Researcher: How does a nanobody grip a largely helical site where alanines and a leucine lie among polar side chains? The target is a DUF3489 domain-containing protein from Rhodobacterales.

Target: MTNTDIQTANGVSATKAVSPKTTRAAQLRQMLTRKSGATIAQIQLAFAWQPHTARAAISSLRKAGAVVERSDTPKGSVYRIVQEDVPQ

Starting nanobody, numbered sequentially: EVQLVESGGGLVRAGGSLRLSCAASLRSYGGVFNSAGWFRQDPGKEREFVAAIRISDGSTSYPDSVKGRFTISKDNARNAVYLQMNNLKPEDTAVYYCAVLFIYIYSGKIESYWGQGTQVTVSS

Predicted starting complex, target first:
Amino acid sequence: MTNTDIQTANGVSATKAVSPKTTRAAQLRQMLTRKSGATIAQIQLAFAWQPHTARAAISSLRKAGAVVERSDTPKGSVYRIVQEDVPQ
Amino acid sequence: EVQLVESGGGLVRAGGSLRLSCAASLRSYGGVFNSAGWFRQDPGKEREFVAAIRISDGSTSYPDSVKGRFTISKDNARNAVYLQMNNLKPEDTAVYYCAVLFIYIYSGKIESYWGQGTQVTVSS
């Protein structure tokens, strides 16, 4: 039996006090479902993302069927997922 | 309530270094810091992302414009976040703002808090 030289920091990184196992997309969806929504800056802070990454993630949620509303405020645009889809 | 105070800005020649500090004053219980970061803004322009650190695991992110020159770090004991800026360029001239993302445990409310900003000026 050959032990491959797995210098796995992966297991160590995964066992550090990291976020829940949910995907980043699921985490973003949960964040935007809150009544307050989130600005791009808040999303960037939450995920340590570039601004275009945050915008791309919102676009991906929209493509997956989420109704993401944008509201303009003095502090910037706030993105919020409008109520769960109503079946027709 | 969270208040943030930035310090460490100033005038420096190109190629020089500065270390920005952001001290958080926490006046309430019932929440956790999720993330902290630095943004910068030229007059008349949108705030530009500079650095972020996730508090739980220390993971960091930087745009290509500063990667390898800037380092964000945290000091949990002092409730502080730092930005080490090396090999500064005139393009780095801006007002630098620190920001934190705070999550209230019981309500689940997400709030961001921002400092007043500190000026960094890099001369040729």

Modeller: It has to cover the nonpolar patch while leaving polar groups with partners or water. Every structure and every gain, loss or tie here is computed, not measured.

Researcher: Describe the change in predicted affinity from editing binder serine 35 to alanine, glycine 37 to asparagine and aspartate 57 to histidine.

Modeller: Predicted affinity holds steady. In CDR1, Ala35 gives up serine's packing and backbone hydrogen bond with target Leu45, while Asn37 now rests against that leucine. CDR2 position 57 makes no lasting contact either way. The binder shifts, trading CDR2 contacts with target Ala46 and Ala48 for framework contacts with Gln44, Gln50 and Pro51, which may balance out.

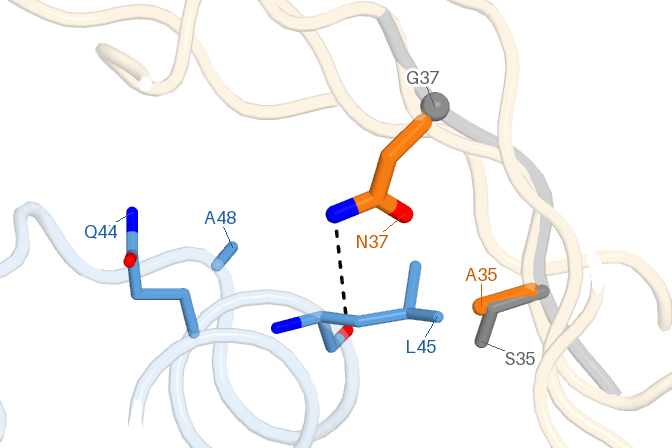
Serine 35 to alanine and glycine 37 to asparagine near target Gln44, Leu45 and Ala48, with old side chains gray, new ones orange and target residues blue. Only one of the repeated predictions is pictured each time, with dashes for its possible hydrogen bonds; the text counts only contacts that most of the models share.

Researcher: Would lysine 109 to arginine disrupt binding?

Modeller: No, predicted binding looks undisturbed. This CDR3 edit keeps the positive charge, and neither side chain steadily touches the target.

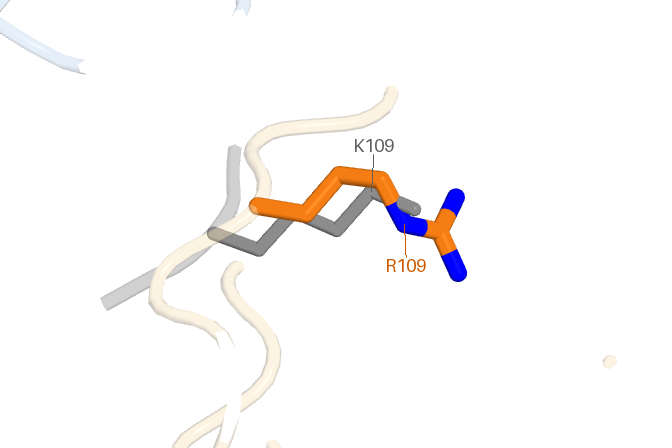
Lysine 109 to arginine, with no target residue close enough to draw.

Researcher: I'm deciding whether to order glycine 37 to proline with isoleucine 110 to leucine. Is it better or worse than the current lead?

Modeller: Far worse; predicted binding drops, with no reliable pose. In the lead, Gly37 grazes target Leu45, and CDR3's Ile110 lies against target Met31 and Arg34. Proline might distort the strand at 37, but the edits aren't separated.

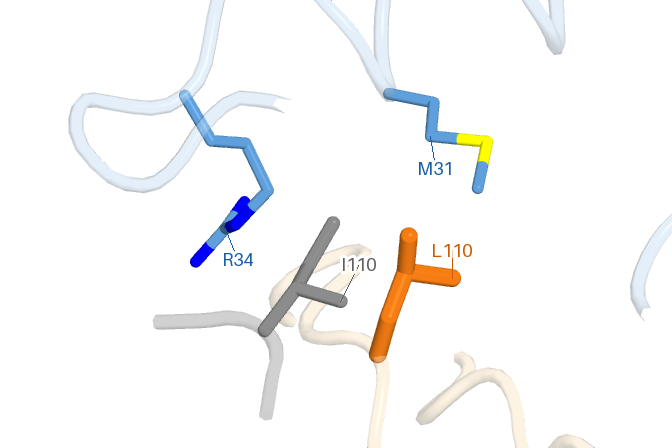
Isoleucine 110 to leucine beside target Met31 and Arg34.

Researcher: What happens with arginine 54 to histidine?

Modeller: Predicted binding stays level. CDR2's Arg54 hydrogen-bonds to the target's Ala46 backbone but sits near the like-charged Arg24. Histidine only brushes Ala46 in a shifted pose, so losing the bond and easing the repulsion may cancel.

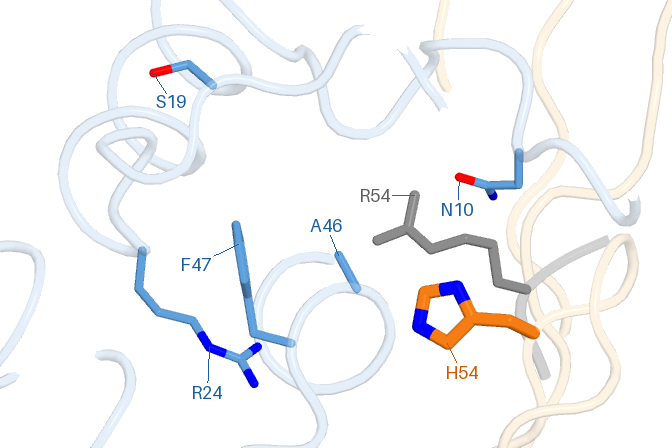
Arginine 54 to histidine near target Arg24, Ala46 and Phe47.

Researcher: Would arginine 54 to aspartate with leucine 101 to aspartate compromise the hold?

Modeller: Yes, severely, by prediction, and no dependable pose emerges. Besides removing Arg54's hydrogen bond, this mutant puts a charge where CDR3's Leu101 covers target Gln42, Leu45 and Ala46. Burying a carboxylate there is plausibly costly.

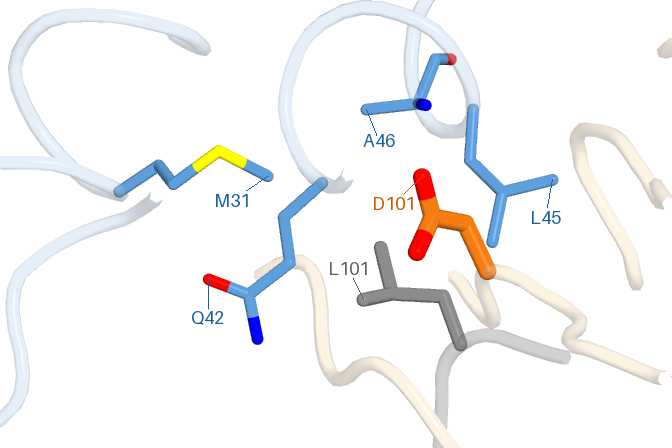
Leucine 101 to aspartate near target Gln42, Leu45 and Ala46.

Researcher: How does predicted affinity respond to arginine 54 to aspartate with serine 61 to alanine?

Modeller: It holds steady. The pose moves, and Asp54 has no stable contact. CDR2's Ser61 packs against target Ala48 and bonds to its backbone, whereas alanine scarcely reaches it. Since Asp54 is tolerated here, Asp101 looks the likelier cause of the previous loss.

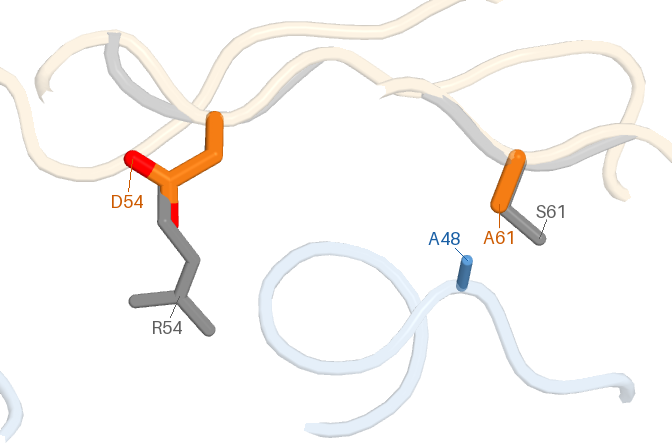
Arginine 54 to aspartate and serine 61 to alanine, with target Ala48.

Researcher: Would leucine 101 to phenylalanine disrupt binding?

Modeller: Yes, predicted binding is weaker, and the pose is uncertain. Phenylalanine keeps the nonpolar character, so I infer that size and shape also matter against target Gln42, Leu45 and Ala46.

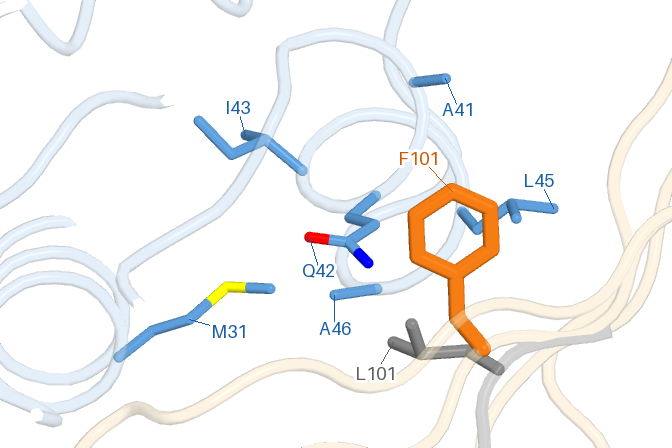
Leucine 101 to phenylalanine, laid onto the lead's pose near target Gln42, Leu45 and Ala46.

Researcher: Is a mutant with aspartate 57 to leucine, valine 100 to isoleucine and serine 112 to arginine better or worse?

Modeller: Much worse in prediction, without a trustworthy pose. In the lead, Asp57 has no steady partner, while in CDR3, Val100 skims target Leu45 and Ser112 hydrogen-bonds to target Gln42. A long arginine could crowd that bond, though any of the edits may contribute.

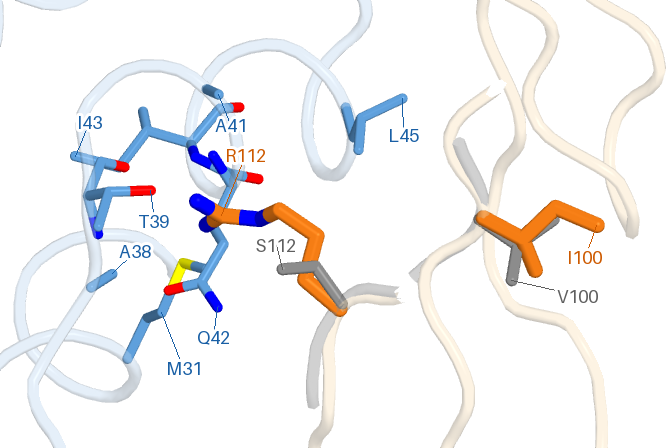
Serine 112 to arginine and valine 100 to isoleucine, laid onto the lead's pose near target Gln42 and Leu45.

Researcher: What happens with glycine 37 to phenylalanine, arginine 54 to tryptophan and alanine 99 to isoleucine?

Modeller: Predicted binding deteriorates sharply, and no placement is convincing. Gly37 and CDR3's Ala99 both border target Leu45, so enlarging them may leave it too little room. Tryptophan also replaces Arg54, the partner of target Ala46, and the effects can't be untangled.

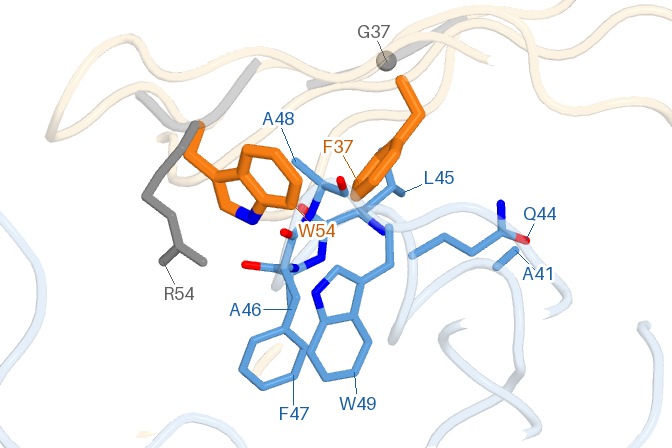
Arginine 54 to tryptophan and glycine 37 to phenylalanine, laid onto the lead's pose near target Leu45, Ala46 and Phe47.

Researcher: Would serine 56 to phenylalanine, leucine 101 to glutamate and isoleucine 110 to leucine compromise the hold?

Modeller: Yes, the predicted loss is large, with no reliable pose. CDR2's Ser56 has no steady contact to lose, while Ile110 meets target Met31 and Arg34. I suspect the charge facing target Leu45, since every replacement of Leu101 so far accompanies a loss, but it isn't isolated.

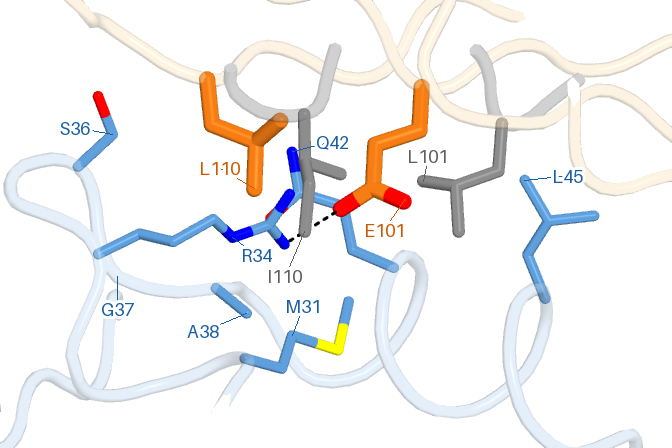
Leucine 101 to glutamate and isoleucine 110 to leucine near target Met31, Arg34, Gln42 and Leu45.

Researcher: Describe the predicted effect of serine 61 to glutamate.

Modeller: Affinity is expected to hold steady. Glutamate still leans on target Ala48 but loses the backbone hydrogen bond. As the pose shifts, binder Gly108 also loses its bond to target Arg34. Neither bond seems essential.

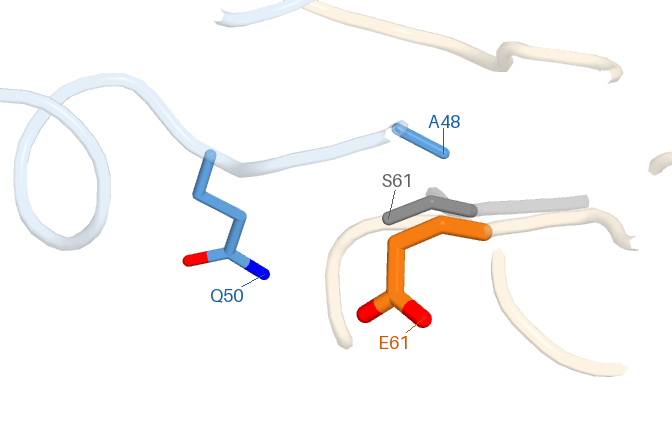
Serine 61 to glutamate beside target Ala48 and Gln50.

Researcher: Would serine 56 to aspartate with isoleucine 105 to proline disrupt binding?

Modeller: No, it enhances predicted binding, and this mutant becomes the current lead. Neither position, in CDR2 and CDR3 respectively, steadily touches the target before or after, though binder Arg54 gains packing against target Phe47. Proline may stiffen its loop, but the contacts don't show which edit helps.

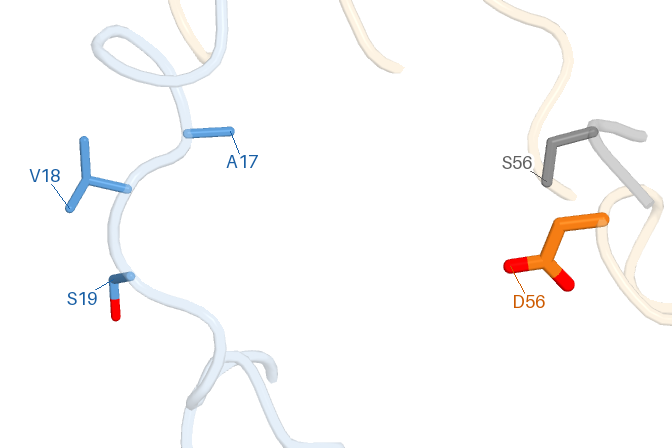
Serine 56 to aspartate near target Ala17, Val18 and Ser19.

Researcher: Is alanine 36 to glycine better or worse than the current lead?

Modeller: Better; predicted binding improves, and the edit is carried forward. This CDR1 position only grazes target Leu45 either way, so contacts don't explain the gain. Removing the methyl group might let the neighbouring backbone settle.

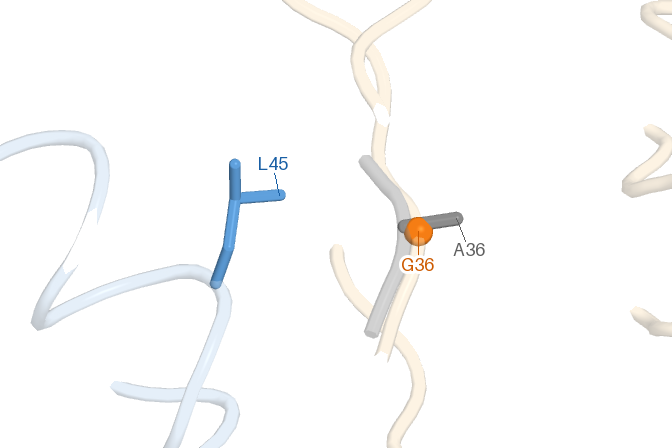
Alanine 36 to glycine beside target Leu45.

Researcher: What happens with glycine 37 to arginine, serine 61 to arginine and tyrosine 106 to arginine?

Modeller: Predicted binding deteriorates greatly, leaving no credible pose. In the lead, Gly37 borders target Leu45, Ser61 touches target Ala48 and Trp49, and CDR3's Tyr106 has no steady contact. Added bulk or positive charge could be responsible, on a target already rich in arginine.

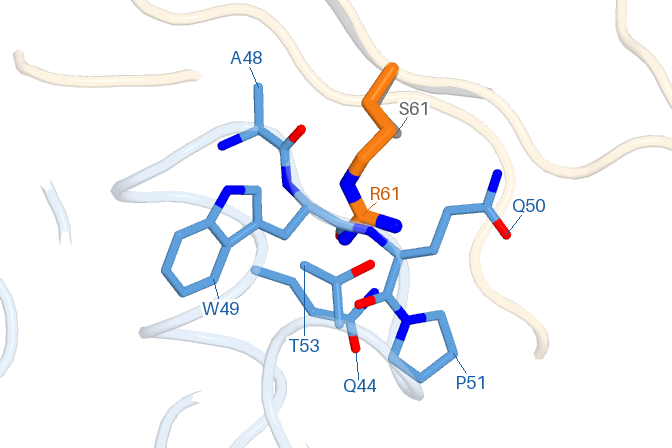
Serine 61 to arginine, laid onto the lead's pose near target Ala48, Trp49 and Gln50.

Researcher: Would lysine 109 to arginine, isoleucine 110 to leucine and serine 112 to aspartate compromise the hold?

Modeller: Unlikely; the predicted hold tightens, making this the current lead. In a shifted pose, Arg109 loses lysine's glancing contact with target Arg34. Leu110 keeps target Met31 and exchanges Arg34 for Gln42. Asp112 retains serine's packing and hydrogen bond with Gln42, and a carboxylate is a good acceptor for an amide. No edit earns sole credit, but leucine's earlier losses may reflect its companion edits.

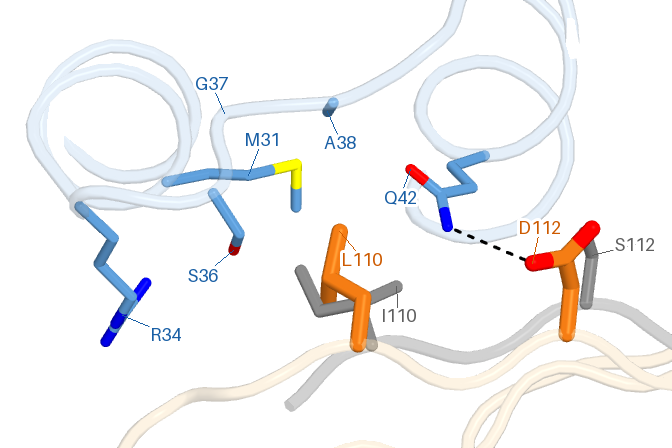
Isoleucine 110 to leucine and serine 112 to aspartate near target Met31, Arg34 and Gln42.

Researcher: How does predicted affinity change with asparagine 34 to phenylalanine?

Modeller: It falls steeply. The binder's Asn34, in CDR1, hydrogen-bonds to the target's Ala46 backbone. Phenylalanine packs there but cannot make that bond. The pose shifts, parting binder Ser61 from target Ala48 and Leu110 from Gln42, which suggests a small polar anchor suits this spot.

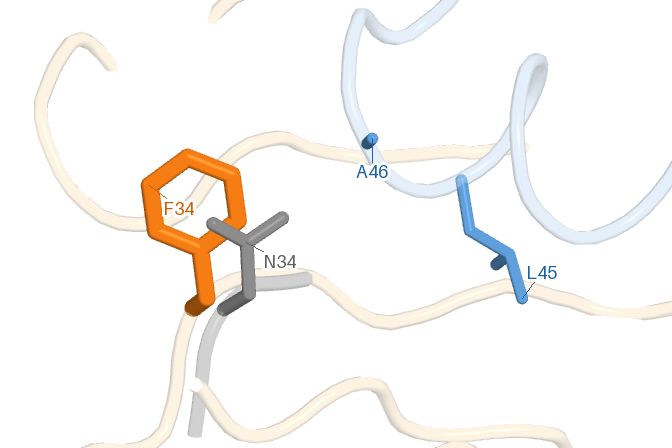
Asparagine 34 to phenylalanine beside target Leu45 and Ala46.

Researcher: Which design is best overall?

Modeller: The lead carrying Gly36, Asp56, Pro105, Arg109, Leu110 and Asp112. Its predicted binding is far better than the start's, with moderate confidence in the interface, where binder Asp57 now forms a salt bridge with target Arg24.

Final sequence: EVQLVESGGGLVRAGGSLRLSCAASLRSYGGVFNSGGWFRQDPGKEREFVAAIRIDDGSTSYPDSVKGRFTISKDNARNAVYLQMNNLKPEDTAVYYCAVLFIYPYSGRLEDYWGQGTQVTVSS

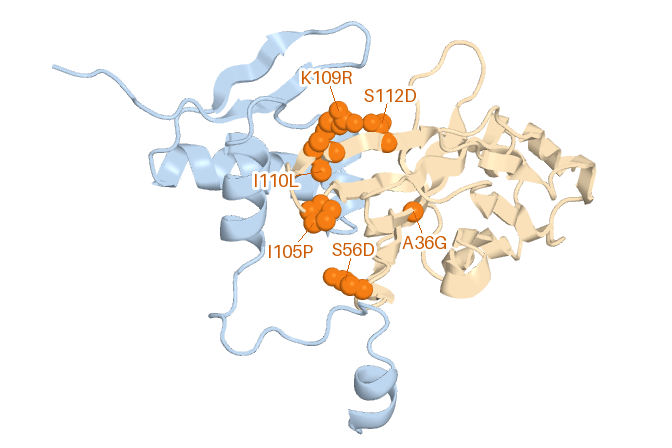
The final complex, with the target pale blue, the binder pale orange and changed side chains as orange spheres.

Researcher: What does this target want from a binder?

Modeller: The predictions favor a close nonpolar fit around target Leu45, from binder Phe39, Ala99 and especially Leu101. Framework Phe49 covers target Gln44, Trp49, Gln50 and Pro51, and Trp114 covers Ala41, though these aromatics go unvaried. The polar contacts come from Asn34 and Ser35 bonding to the target backbone, and a compact acceptor at 112 facing target Gln42, with an aliphatic residue at 110 against Met31. Glycine is favored at 36, while 54 and 61 tolerate some variety.

The predictions argue against an aromatic ring at 34 or 101. Less certainly, because those edits come in combinations, they discourage charge at 101, proline or large side chains at 37, extra bulk at 99, and arginine at 61 or 112.